# Variants of a nanobody against a sensor histidine kinase

The target is a sensor histidine kinase from Streptococcus uberis, possibly a single domain of it.

Target sequence: MLYTKLENNFQETPFVALDLNQVTKQVIGDTYEVIEDHAIDLEIVLADKALVMQGNKEQIYRLLENLLLNACYHNEKGSKVSISSKEDKKTIYLWVSGNGKKIRSFKLR

Starting nanobody, numbered sequentially along the chain: EVQLVESGGGLVQPGRSLTLSCAASGFTVSSSIMTWYRQAPGKQRELVAFIFQEQIYYADSVKGRFTISRDNAKNSIYLQMNSLRPEDTALYYCAALPLDLVRVGEKDRYWGQGTQVTVSS

The predicted pose of the binder on its target:
């Protein structure tokens, strides 16, 4: 499980209630032109309910954006990229994979 | 049953305008990535524009001339095409990727039959 700490903006970016599925959809919409431009076969597997958590929305948005853009830029055109989320025992997980390789998962609260 | 029905194509002179419509049934356009593509003979299909939630995108070749819009009540999207040029001549397709499903991939993308736009003197 990869973990990233924030440095410069921690005190200026408060934790708020957010729905991880909605943030993920927003990132997909904001990056869809890149997904299409690289002919990425995008698969999206989201929980069928809101995944509400406390967190820094900007940080989670940028995490998802970076993961998705890196998958687009560092895989061959036509690659399959998947984004999945679920809740298990009060823990929210997010996975990103490319062609079944290099799965990155995050424990999000 | 899912259907996408394009309409509004035709033959027009350069510099004129045309509005394409895409009526959807069997899913909700407001919860989908709705895309216009076009394909000219002998060329690859190209992305023209898409709309999803509050996001709108245009290809550089049409930016400033084309406008995509969505009417949730009619479950439809539109493409207003102004200042048409001969190079806009193509078969225009509506496509949808519904994101209100638990699992969505490229196999879940729906396509319309297309509507022909011909721009010539």
């Amino acid at each position: 499980m990869l973990y990233t700490k924030l440095e410069n903006n921690f005190q200026e970016t408060p934790f708020v209630a957010l729905d991880l599925n909605q943030v993920t959809k927003q990132v997909i919409g904001d990056t869809y032109e890149v997904i299409e431009d690289h002919a990425i076969d995008l698969e999206i597997v989201l929980a069928d309910k809101a995944l509400v958590m406390q967190g820094n929305k900007e940080q989670i948005y940028r995490l998802l954006e970076n993961l998705l853009l890196n998958a687009c830029y560092h895989n061959e055109k036509g690659s399959k990229v998947s984004i999945s989320s679920k809740e298990d025992k009060k823990t929210i997980y997010l996975w990103v994979s490319g062609n079944g390789k290099k799965i990155r998962s995050f424990k999000l609260r | 049953e899912v259907q996408l029905v394009e309409s509004g194509g035709g033959l027009v002179q350069p510099g004129r305008s045309l509005t394409l419509s895409c009526a959807a049934s069997g899913f909700t356009v407001s919860s989908s990535i709705m895309t216009w593509y076009r394909q000219a003979p002998g060329k690859q299909r190209e992305l023209v524009a898409f709309i999803f939630q509050e996001q709108i995108y245009y290809a550089d070749s049409v930016k400033g001339r084309f406008t995509i819009s969505r009417d949730n009540a009619k479950n439809s999207i539109y493409l207003q095409m102004n200042s048409l040029r001969p190079e806009d001549t193509a078969l225009y397709y509506c496509a949808a990727l519904p994101l209100d499903l638990v699992r969505v991939g490229e196999k879940d993308r729906y396509w319309g039959q297309g509507t022909q736009v011909t721009v010539s003197s």

Every structure and every effect on binding described here is computed, not measured in an experiment.

## V104L

The template, meaning the best design so far, is initially the starting nanobody. What does lengthening its CDR3 residue V104 to leucine do?

Result: The mutant ranks worse and is dropped. V104 forms a backbone-to-backbone hydrogen bond with target I44. The leucine version cannot be placed reliably, so the cause is unclear.

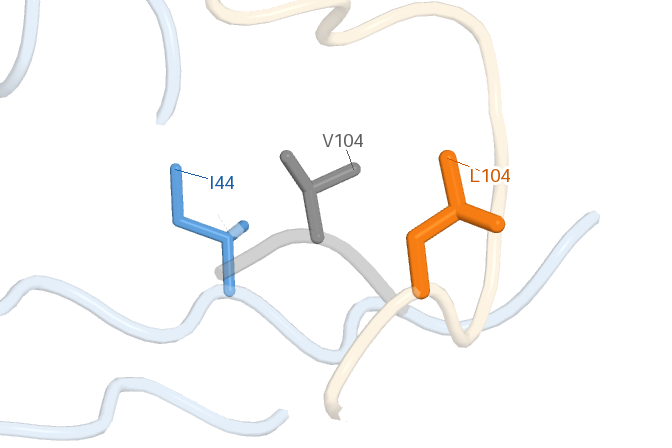
V104L beside target I44, with the old side chain gray, the new one orange and the target blue. Throughout, dashed lines are the polar contacts of just the one model drawn; the discussion ignores those that don't recur across predictions.

## G105S

What if CDR3 glycine 105 becomes serine?

Result: It ranks better and becomes the template. Glycine only grazes target L42 and E43, whereas serine hydrogen-bonds to target D41. Binder V104 also settles against target I44, and binder E106 gains packing and a hydrogen bond with target Y32, suggesting a better-seated loop.

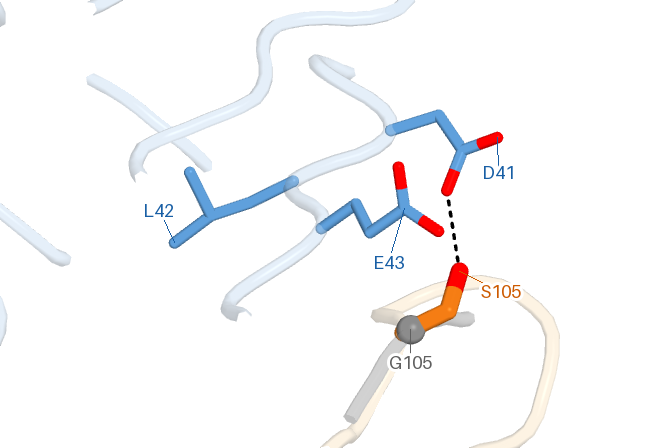
G105S with target D41, L42 and E43.

## E106D

How does a shorter acid fare at CDR3 position 106?

Result: Aspartate ranks worse, so glutamate stays. The backbone bond to target L42 survives, but the contacts with target Y32 vanish, and the negative charge now lies near target D41 as well as E36. Binder S105 and K107 both lose contacts with D41, possibly through repulsion.

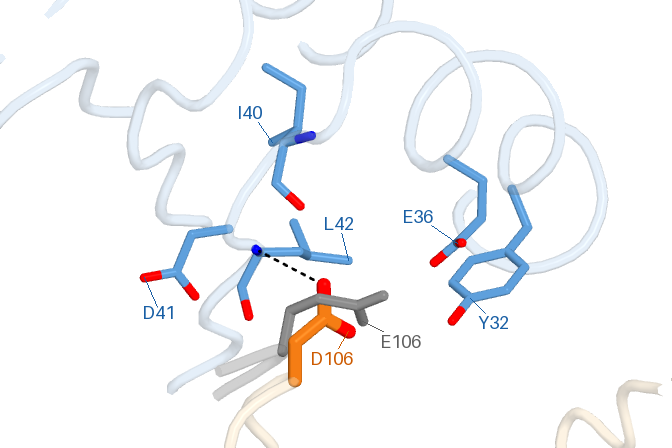
E106D with target Y32, E36, D41 and L42.

## L97I

Does exchanging CDR3 leucine 97 for its isomer matter?

Result: The mutant ranks far worse and is discarded. L97 only brushes target Y32 and I44, and isoleucine yields no dependable model. Branching nearer the backbone may disturb the loop, but the contacts cannot show this.

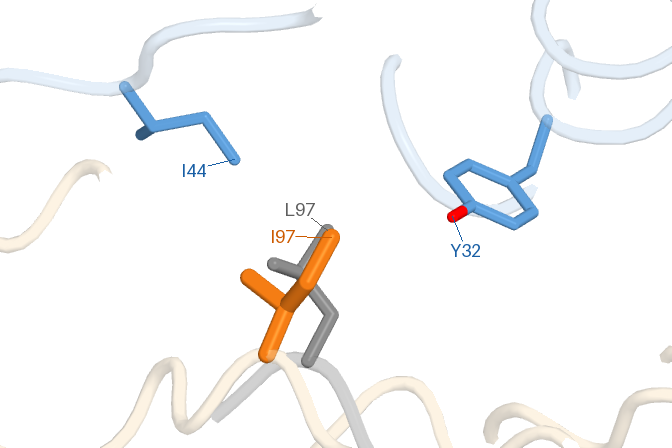
L97I near target Y32 and I44.

## I33F

What happens when CDR1 isoleucine 33 becomes phenylalanine?

Result: It ranks far worse, and I33 is retained. Isoleucine rests against Y32 on a target helix. The larger ring may not fit there, though the mutant's placement is too uncertain to tell.

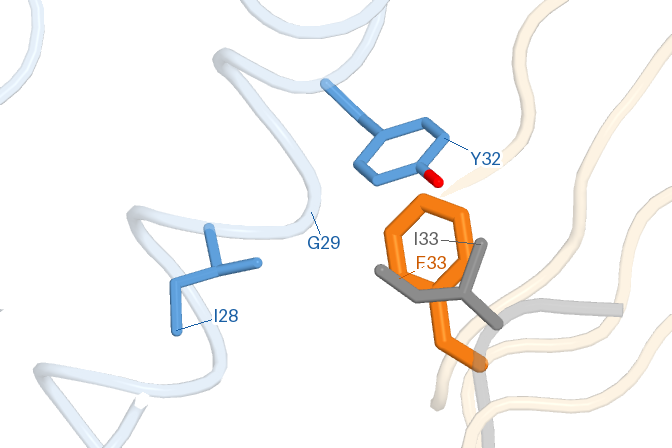
I33F with target I28, G29 and Y32.

## E106T

How does threonine compare with glutamate at CDR3 position 106?

Result: Threonine ranks far better and joins S105 in the template. It gives up glutamate's contacts with target Y32 but keeps the backbone pairing with target L42, and its hydroxyl bonds to the backbone of target I40 and L42. Binder L97 now lies against Y32. These additions, and removing a negative charge near target E36, probably explain the gain.

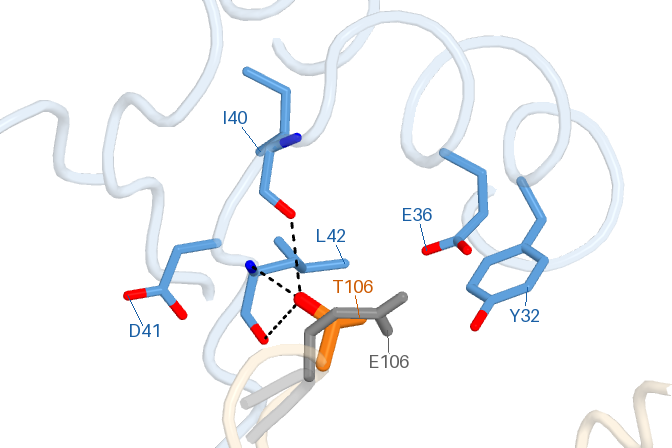
E106T with target Y32, E36, I40 and L42.

## F50E

What follows from replacing CDR2 phenylalanine 50 with glutamate?

Result: The ranking hardly moves, and F50 stays. Glutamate still touches target Y32, but packing against target E33 gives way to a close approach of like charges. New contacts may compensate: binder I33, T35 and Q55 meet target I28, Y32 and Q26, respectively.

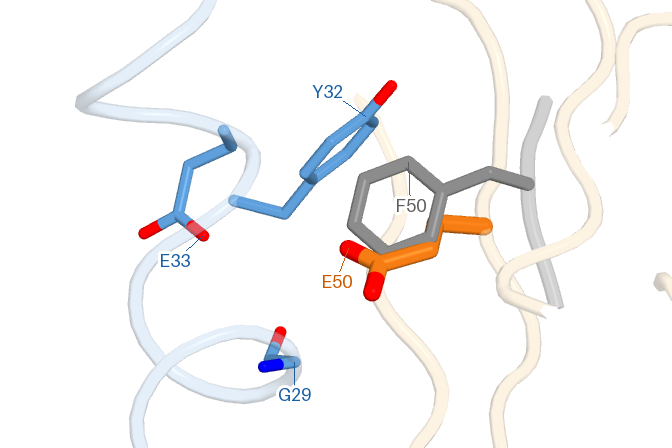
F50E with target G29, Y32 and E33.

## V104L on G105S+E106T

How does leucine at CDR3 position 104 fare on the present template?

Result: Here it ranks far worse, so valine remains. Leucine keeps the backbone bond with target I44 but loses valine's packing against it. A compact, beta-branched residue probably suits this strand pairing better.

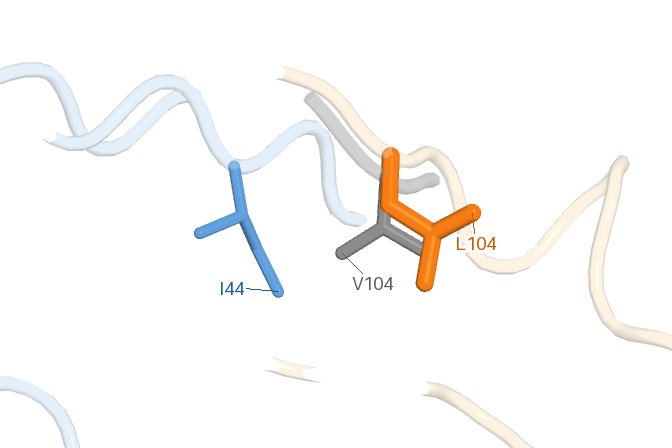
V104L next to target I44.

## T106Y

What if CDR3 threonine 106 grows into tyrosine?

Result: The mutant ranks worse and is set aside. Tyrosine keeps the backbone pairing, touches target Y32, E36, D41 and L42, and hydrogen-bonds to E36. However, threonine's hydroxyl bonds to the target backbone disappear, as does binder S105's bond to D41. These losses seem to outweigh the contacts gained here and nearby.

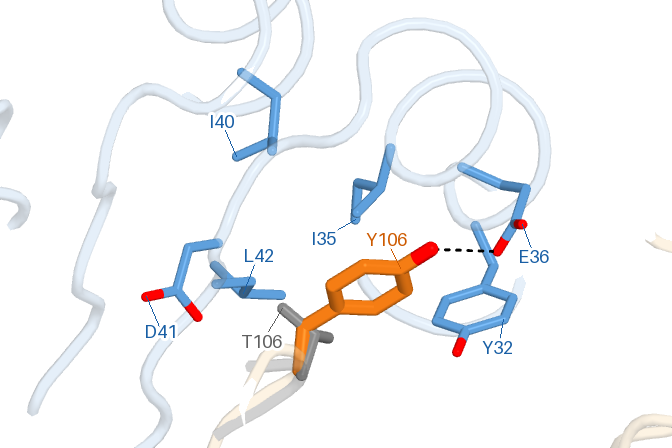
T106Y with target Y32, E36, I40, D41 and L42.

## Y57F

What does removing the hydroxyl from CDR2 tyrosine 57 do?

Result: It ranks about the same, leaving the template unaltered. Either ring lies against target E33, so the hydroxyl appears dispensable.

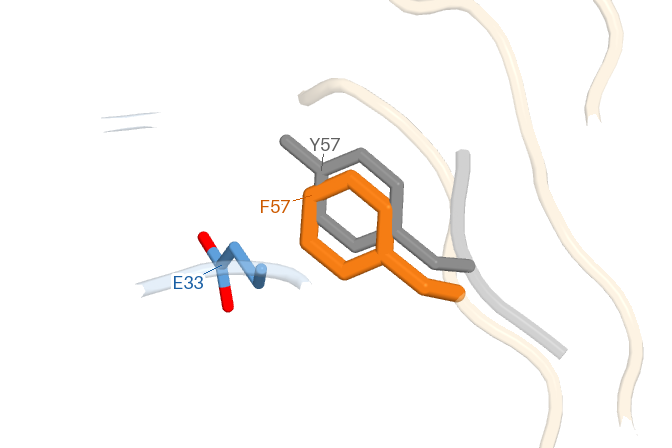
Y57F beside target E33.

## L99Q

How does polar glutamine fare in place of CDR3 leucine 99?

Result: The two rank roughly level, and L99 is kept. Leucine contacts target K25 through packing and a backbone hydrogen bond, while glutamine makes no lasting contact. Binder D100 and L101 engage K25 instead, perhaps offsetting both this loss and the contacts that binder L97 and R103 give up.

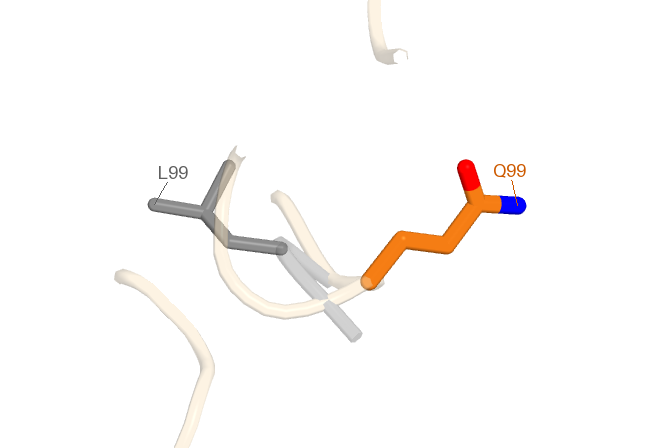
L99Q, with the old binder laid onto the new pose and no target residue close enough to draw.

## S105Y

What happens with tyrosine instead of serine at CDR3 position 105?

Result: The ranking is essentially unchanged, and serine stays. Tyrosine trades the hydrogen bond to target D41 for a hydrogen bond and packing with target E43, while binder V104 loses its packing against target I44. The exchange appears even.

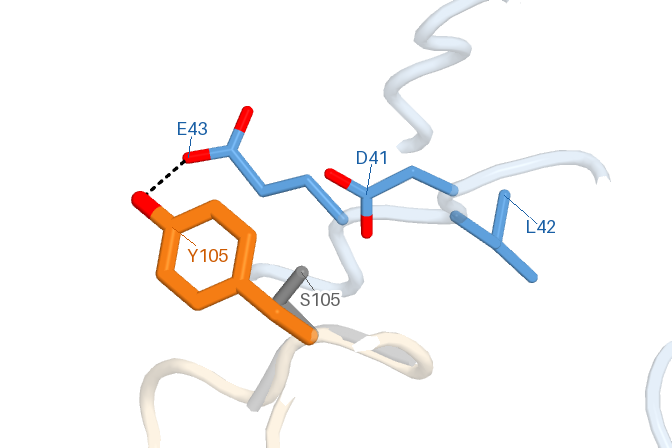
S105Y with target D41, L42 and E43.

## S105F

And if the same serine becomes phenylalanine?

Result: This mutant ranks far worse and is rejected. The ring reaches target E43 but cannot hydrogen-bond to it or to D41. Binder L97 also leaves target Y32, although binder Y57 gains a bond to target E33. Comparison with tyrosine suggests that the missing hydroxyl matters more than bulk.

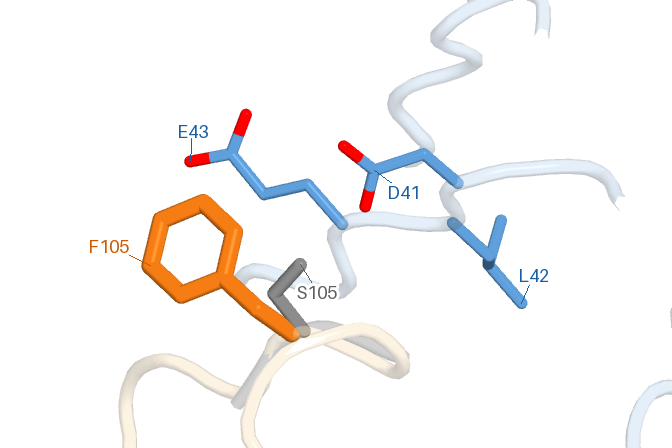
S105F with target D41, L42 and E43.

## Q55R

What does arginine do in place of CDR2 glutamine 55?

Result: It ranks better, and the change enters the template. Glutamine touches target G29 and bonds to the backbone of D30. Arginine lies along D30 and forms a salt bridge with target E33, plausibly suiting this acidic helix. Meanwhile, binder S105 exchanges its bond to target D41 for packing against E43.

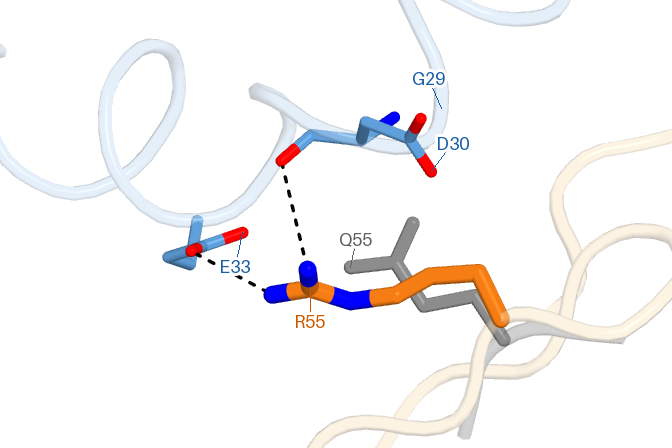
Q55R with target G29, D30 and E33.

## K107R

Does it matter whether CDR3 position 107 carries lysine or arginine?

Result: They rank about equally, so lysine remains. Both rest against target D41. Arginine adds a salt bridge to it but also approaches the positive target K80, and the effects may cancel.

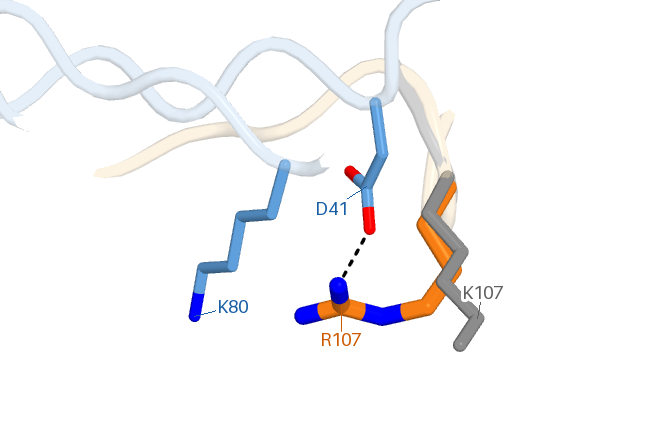
K107R with target D41 and K80.

## R55T

What if CDR2 arginine 55 shrinks to threonine?

Result: The mutant ranks alongside the template, which keeps R55. Threonine loses the salt bridge to target E33 but hydrogen-bonds to target Q26 and D30, suggesting that neutral polar contacts can stand in for charge.

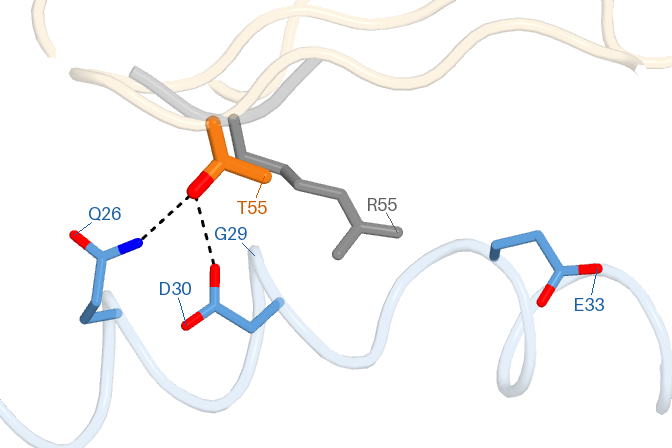
R55T with target Q26, G29, D30 and E33.

## The final design and what the target favors

The best design overall carries Q55R+G105S+E106T. It ranks far better than the start, and its interface is predicted with confidence.

Final sequence: EVQLVESGGGLVQPGRSLTLSCAASGFTVSSSIMTWYRQAPGKQRELVAFIFQERIYYADSVKGRFTISRDNAKNSIYLQMNSLRPEDTALYYCAALPLDLVRVSTKDRYWGQGTQVTVSS

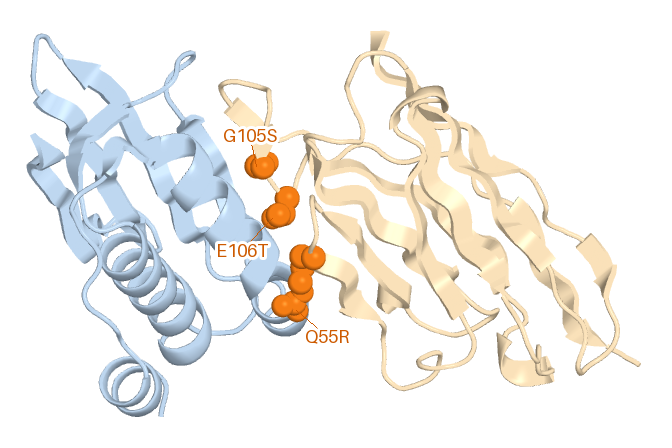
The whole final complex, target pale blue and binder pale orange, with side chains that differ from the start as orange spheres.

Two surfaces carry the modelled interface. Along a target strand, binder V102, V104 and T106 pair backbones with target L46, I44 and L42, while binder R103 forms a salt bridge with target E43. Here the predictions favor compact valine at 104 and small, neutral threonine at 106. At 105 they favor a hydroxyl-bearing residue, although serine's hydrogen bond is absent from the final model.

On the target helix, binder I33, F50 and L97 gather around Y32, while binder Y37 and R109 bond to target E36. Position 55 does best with arginine or threonine, whose polar groups reach this helix. Positions 50, 57, 99 and 107 tolerate the changes tried, without gain.

For predicted binding, avoid acids or bulky tyrosine at 106, leucine at 104, phenylalanine at 33 or 105, and isoleucine at 97.